# A minibinder for a Nocardiopsis DUF5753 protein

The surface this binder covers, on a DUF5753 domain-containing protein from Nocardiopsis, combines exposed strand edges with a neighboring helix and loops. The binder's fourth strand pairs with target strands on both sides, while its helix lies alongside. All structures and effects described here are computational predictions, evaluated at the interface rather than measured.

Target sequence: MYLQTEAYSRAVIRYGAPWLSANELAERAQHRARRAQQMAKALSPVIWLVVDQSLLMRRYGSAQVQLEQLEYVVDLVEKERVNLLVVPVDEPRHAGNNGPFRVITSADQPEVVYVESAHQGQIITATNDVGRYRMWFAALQGVAWGPDETLRTIRNEMKRINGD

Starting binder: EEESFEYEITPYVDDPEDFDDVFFDAIEEWESDKPDAPFLLRIPFPNGSVITIEIKNGGPIVLFIFEWPN

Computed backbone of the complex, before any changes:
Amino acid sequence: MYLQTEAYSRAVIRYGAPWLSANELAERAQHRARRAQQMAKALSPVIWLVVDQSLLMRRYGSAQVQLEQLEYVVDLVEKERVNLLVVPVDEPRHAGNNGPFRVITSADQPEVVYVESAHQGQIITATNDVGRYRMWFAALQGVAWGPDETLRTIRNEMKRINGD
Amino acid sequence: EEESFEYEITPYVDDPEDFDDVFFDAIEEWESDKPDAPFLLRIPFPNGSVITIEIKNGGPIVLFIFEWPN
Repeated sequence: MYLQTEAYSRAVIRYGAPWLSANELAERAQHRARRAQQMAKALSPVIWLVVDQSLLMRRYGSAQVQLEQLEYVVDLVEKERVNLLVVPVDEPRHAGNNGPFRVITSADQPEVVYVESAHQGQIITATNDVGRYRMWFAALQGVAWGPDETLRTIRNEMKRINGD
Repeated sequence: EEESFEYEITPYVDDPEDFDDVFFDAIEEWESDKPDAPFLLRIPFPNGSVITIEIKNGGPIVLFIFEWPN
């Protein structure tokens, strides 16, 4: 979400929300891109991001749109704005099959989990349930490539897009 | 006397897809204005649930995010 170029956001929103007018689509994509650019310059929040490799391989829009998106992500990681790990596409020990989630934490309060579904967001605060999401995140980190291999994998996908 | 939060934000989330944007906007507003002030963020949802985030000691907010294609 916060890691999207405008062109990538347009392609994602066009597919996910086909009822939008061209103006509505453009406005949403510009809004996401502006937020991602502002977040890229901010010091907070601290971001630990685990992505499934299939997210990097899905071609939203043109090959050039995908290439520019991957370049943007690499730049954020090299600037140390985001801590990124990639779970291999063929990894059978995948704790993320229930879908994407956010765990929000700070020093002053218990962790909170946010889960987005197609229809509504769900806030999870019950200690046992939050603990399960933290265990799922830890399991995903445990089977992900390390930081250096993560970057190599992204750059290899960029080469594939270019025909290298 | 109980200390109130100097900075308090309660945005509405009309569309659950906007959560990340709403959350980041609130944090950026707090950081731009008074980064060391005690901070309360309340995000009510149409289904009646509310996320509440308190920062009293200026420590970082940390996001652990897992992403998968929908």

Each design mutates the best binder so far, called the reference, and is compared with it.

## 1. Strand 3

Ile55Gly is predicted to bind more tightly and becomes the reference. The isoleucine only grazes target Ser106 and Asp108, and glycine makes no lasting contact. Binder Asp25 and Glu28 gain hydrogen bonds to target Gln38 while other contacts disappear, so the benefit may be indirect.

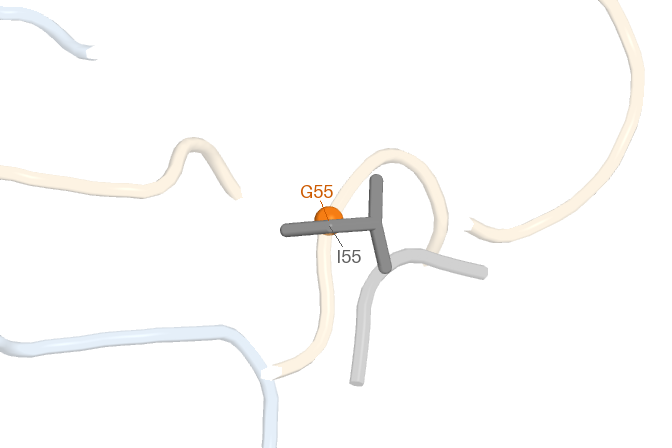
Ile55Gly, with the old binder overlaid on the new pose and no target residue near enough to draw; close-ups show old side chains gray, new ones orange and target residues blue. These views use one predicted model apiece and draw its polar contacts as dashes; the text follows the consensus of the predictions, so the two can differ.

## 2. The loop before strand 4

Ile61Ala is predicted to be severely damaging. Isoleucine rests against target Pro45 and forms a backbone hydrogen bond with target Val46. With alanine, no reliable pose emerges, suggesting that the larger hydrophobic side chain helps seat the strand.

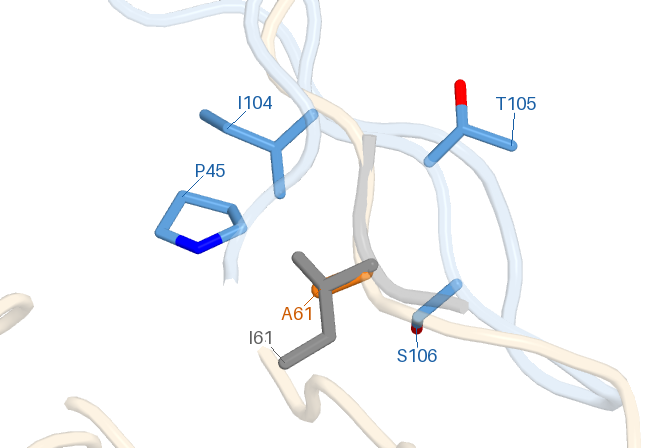
Ile61Ala beside target Pro45, Ile104, Thr105 and Ser106.

## 3. The helix and strand 4

With Trp30Asn and Val62Trp, predicted affinity falls sharply. Position 30 loses a marginal contact with target Ser44. Trp62 retains valine's contact with target Val46 and backbone bond to Thr105, and also reaches Trp48. The added contact does not explain the drop, and either mutation could be responsible.

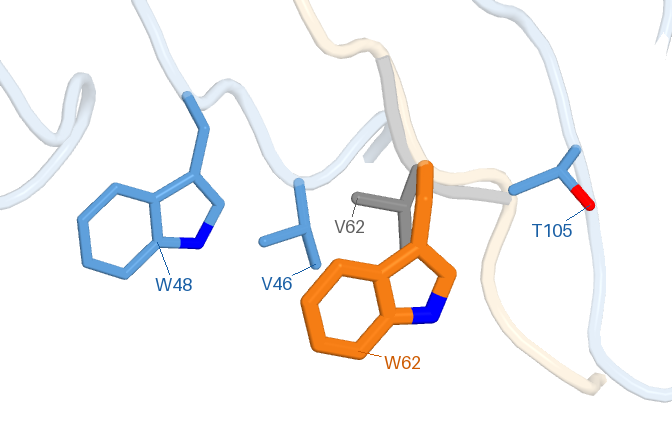
Val62Trp with target Val46, Trp48 and Thr105.

## 4. The helix and strand 3

Glu28Arg with Thr52Tyr leaves predicted affinity about level, and neither is kept. Arg28 still touches target Gln38 but lacks glutamate's hydrogen bond, while Tyr52 lies against target Gln109 as threonine does.

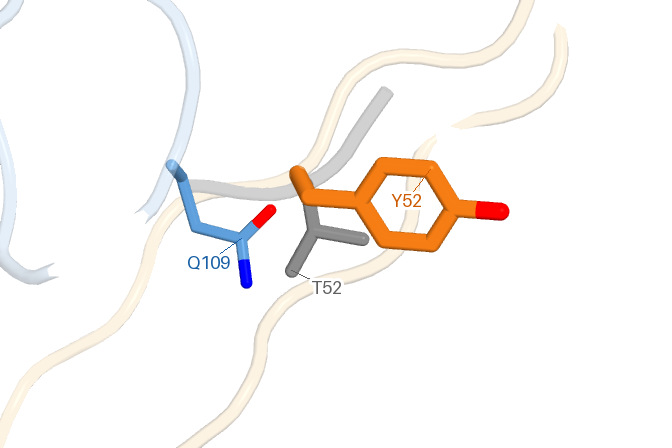
Thr52Tyr next to target Gln109.

## 5. Strands 3 and 4

Glu54Asp with Phe66Ile is computed to be highly unfavorable. The shorter Asp54 loses hydrogen bonds to target Ala107 and Gln109. Phe66 nestles among target Val50, His94, Gly96, Gly99, Phe101 and Leu140, whereas isoleucine merely brushes Val50 and Pro100 and loses the backbone bond to Phe101. Vacating this pocket is the likelier cause, though it is not tested alone.

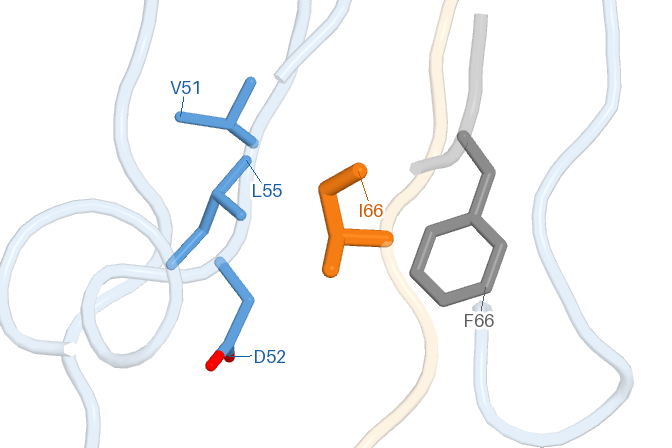
Phe66Ile, with the old binder overlaid on the new pose, near target Val51, Asp52 and Leu55.

## 6. The start of the helix and strand 4

Asp15Asn, Pro16Phe and Phe64Arg together are superior by the score and form the new reference. Asn15 gains a backbone hydrogen bond to target Tyr114, and Phe16 spreads across target Arg102, Tyr114, Val115 and Glu116. Arg64 gives up phenylalanine's contact with target Trp48 but stays against Phe137, adding a hydrogen bond to Thr105 and a salt bridge to Glu111. Arginine's long stem and charged tip plausibly suit this mixed surface, but the credit cannot be divided.

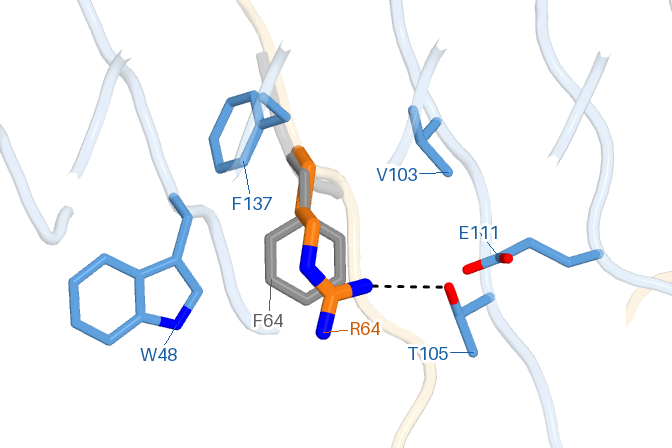
Phe64Arg among target Trp48, Val103, Thr105, Glu111 and Phe137.

## 7. The helix and strand 4

The combination of Phe19Thr, Val62Ile and Arg64Trp is predicted to bind much more weakly. Thr19 keeps target Tyr114 but no longer reaches Ile104. Ile62 picks up target Val46, and Trp64 trades the salt bridge with target Glu111 for contact with Trp48. Both hydrophobic and charge interactions are lost, so no single cause stands out.

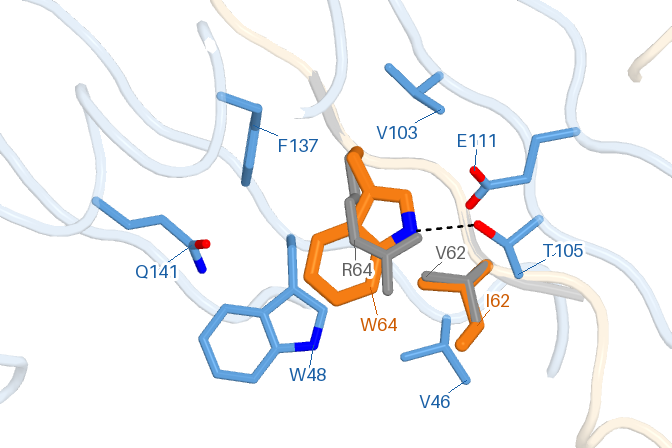
Arg64Trp and Val62Ile with target Val46, Trp48, Val103, Thr105, Glu111, Phe137 and Gln141.

## 8. The helix and the loop before strand 4

Ile27Leu with Ile61Ser is far inferior by the score, and its pose is uncertain. In the reference, these isoleucines touch target Ser44 and Pro45 respectively. Small, polar serine probably repeats the problem seen with alanine at 61, although Leu27 may contribute.

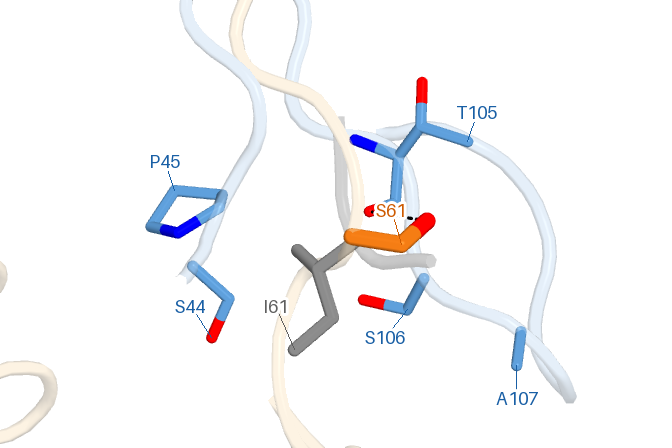
Ile61Ser near target Ser44, Pro45, Thr105, Ser106 and Ala107.

## 9. The helix and strand 3

Ser32Ala and Ser49Thr are predicted to be tolerated, with no clear gain, so the reference stands. Neither serine engages the target steadily. Ala32 also stays clear, and Thr49 only skims target Ile123 and Thr125.

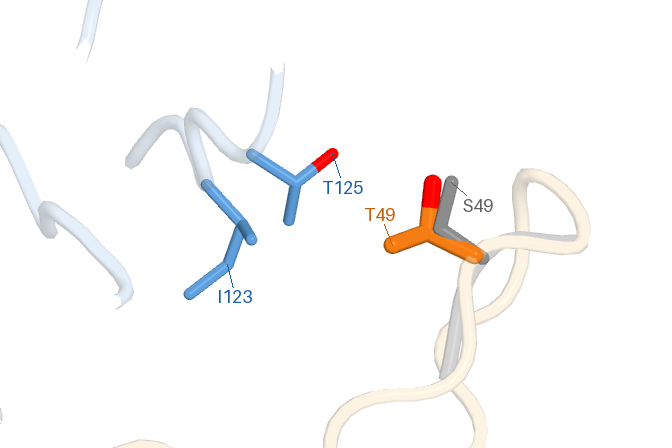
Ser49Thr beside target Ile123 and Thr125.

## 10. The loop before strand 4

Ile61Leu lowers predicted affinity. Leucine preserves the contact with target Pro45 and the backbone bond to Val46, and even reaches Ser106. The contacts do not explain the loss; isoleucine's branching near the backbone may better suit the entry to a strand.

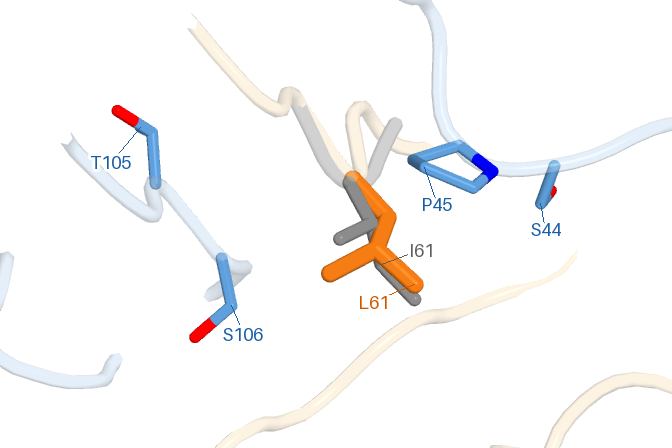
Ile61Leu with target Ser44, Pro45, Thr105 and Ser106.

## 11. The loop before strand 4

Gly59Lys is computed to be roughly neutral and is not retained. Where glycine has no stable contact, lysine meets target Ala107 and forms a salt bridge with Asp108. An exposed charge pair may not repay the cost of shedding water and replacing a flexible glycine.

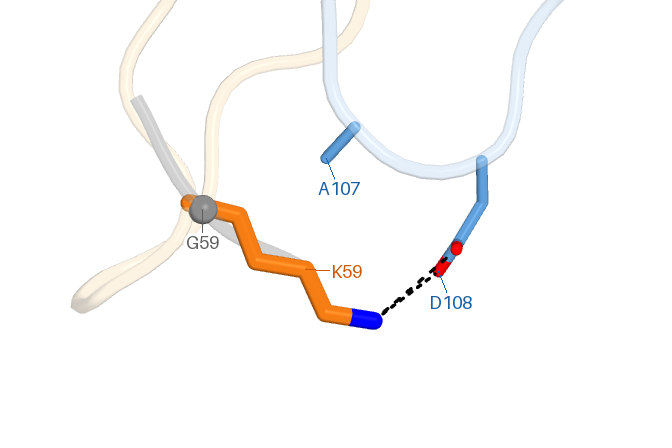
Gly59Lys next to target Ala107 and Asp108.

## 12. Strand 4 and the tail

Val62Thr with Trp68His is predicted to bind more weakly. Thr62 keeps the backbone bond to target Thr105 but replaces a methyl with a hydroxyl. His68 stays on target Asp52, exchanging tryptophan's contact with His94 for Gly99 and Pro100. Either change could carry the cost.

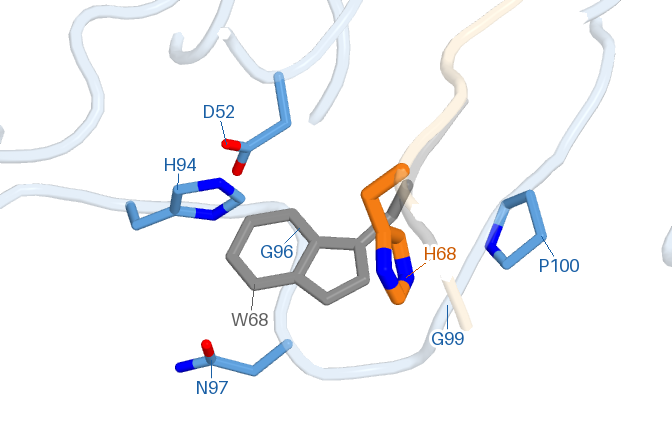
Trp68His among target Asp52, His94, Gly96, Asn97, Gly99 and Pro100.

## 13. Strand 4

Val62Ala is computed to be unfavorable. Both residues form the backbone bond to target Thr105, so the local contacts offer no explanation. Valine favors strand geometry more than alanine does, but the designs containing isoleucine or threonine also fare worse, so its particular size and hydrophobicity may matter too.

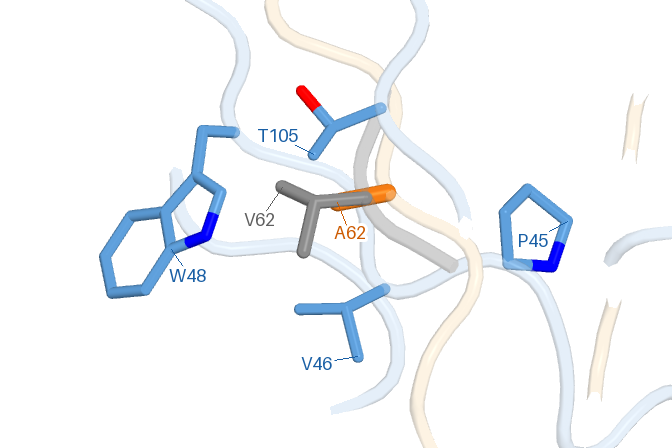
Val62Ala near target Pro45, Val46, Trp48 and Thr105.

## 14. Strands 2 and 3 and the tail

Phe45Ala, Ser49Thr and Trp68Met barely alter predicted affinity and are not adopted. Ala45 loses contact with target Tyr114 and Ile123, Thr49 has no steady partner, and Met68 shifts from target Asp52 and His94 to Gly99 and Pro100. Neither aromatic ring appears essential, unless the changes offset each other.

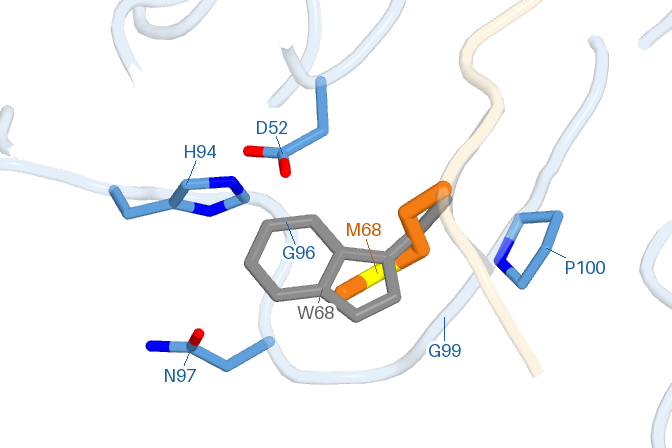
Trp68Met with target Asp52, His94, Gly96, Asn97, Gly99 and Pro100.

## 15. The helix

Predicted affinity drops steeply with Ile27Gln and Glu28Gln. Position 27 swaps nonpolar contact with target Ser44 for a hydrogen bond. Gln28 loses glutamate's hydrogen bond to target Gln38, and binder Phe24 and Asp25 lose theirs too. Since design 4 tolerates losing the Glu28 bond, replacing Ile27 is the stronger suspect.

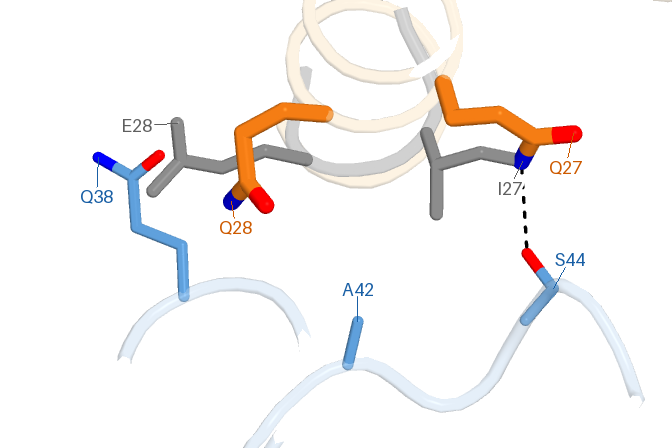
Ile27Gln and Glu28Gln facing target Gln38, Ala42 and Ser44.

## 16. The entry to strand 4

Pro60Lys with Val62Thr is inferior by the score. Lys60 makes firmer contact with target Val46 than proline does, and Thr62 retains the backbone bond to target Thr105. Its overlap with design 12 casts suspicion on Thr62, although losing proline's rigidity could also matter.

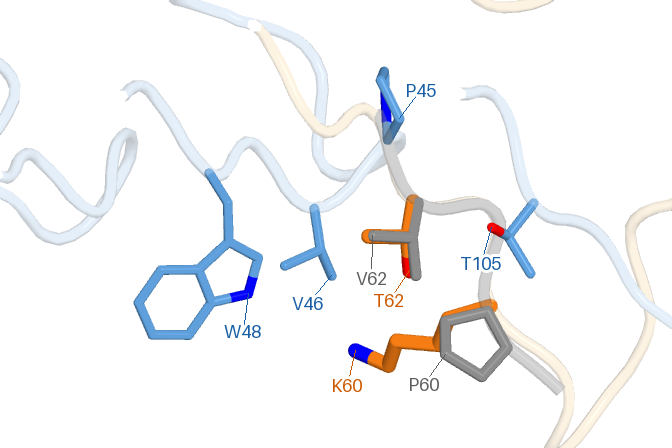
Val62Thr and Pro60Lys with target Pro45, Val46, Trp48 and Thr105.

## 17. The N-terminal loop and strand 3

Glu3Lys with Ser49Thr is predicted to be advantageous, and both are kept. Glu3 has no steady target contact, whereas lysine forms a salt bridge with target Asp108. Thr49 again only skims target Ile123 and Thr125. Because Thr49 also appears in two neutral designs, the charge reversal is the likelier contributor, though it is never isolated.

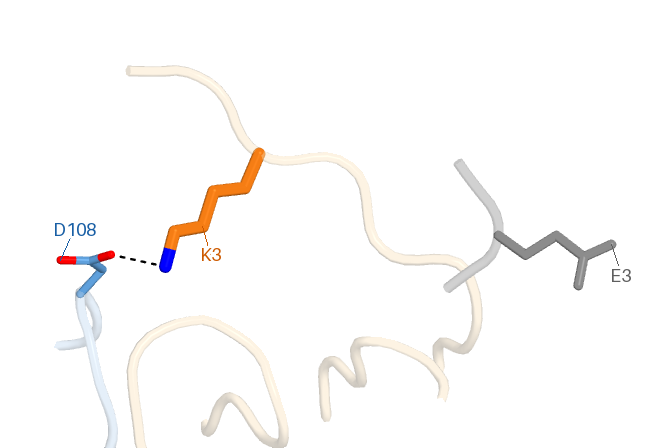
Glu3Lys beside target Asp108, with the old binder overlaid on the new pose.

## What the predictions favor

Design 17 is the best overall, with a confidently modelled interface and far tighter predicted binding than the start. It carries Glu3Lys, Asp15Asn, Pro16Phe, Ser49Thr, Ile55Gly and Phe64Arg.

Final binder: EEKSFEYEITPYVDNFEDFDDVFFDAIEEWESDKPDAPFLLRIPFPNGTVITIEGKNGGPIVLRIFEWPN

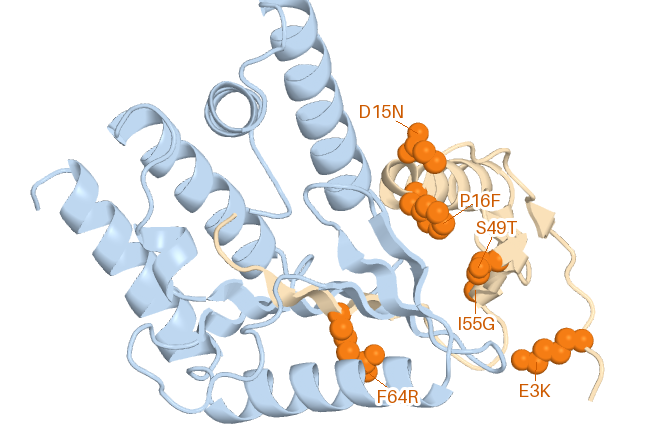
The final complex, with the target pale blue, the binder pale orange and side chains that differ from the start as orange spheres.

The predictions favor a binder whose residues 61 to 67 pair with target Val46 to Asp52 on one side and Phe101 to Thr105 on the other. Isoleucine is preferred at 61 and valine at 62, and even conservative replacements fare worse. Phenylalanine at 66 appears to suit the pocket by target Val50 and Leu140. Arginine at 64 belongs to an improved combination, although in the final model it lies near like-charged target Arg134 and lacks the Glu111 salt bridge.

On the helix, the best design uses phenylalanines at 16 and 19 near target Tyr114, isoleucine at 27, and acidic residues facing target Arg35 and Arg102. A positive charge near target Asp108 seems helpful from binder position 3 but neutral from 59. Binder positions 45 and 68 appear more forgiving. The changes to avoid are small or polar residues at 61 and, less certainly, a smaller side chain at 66 or a polar one at 27.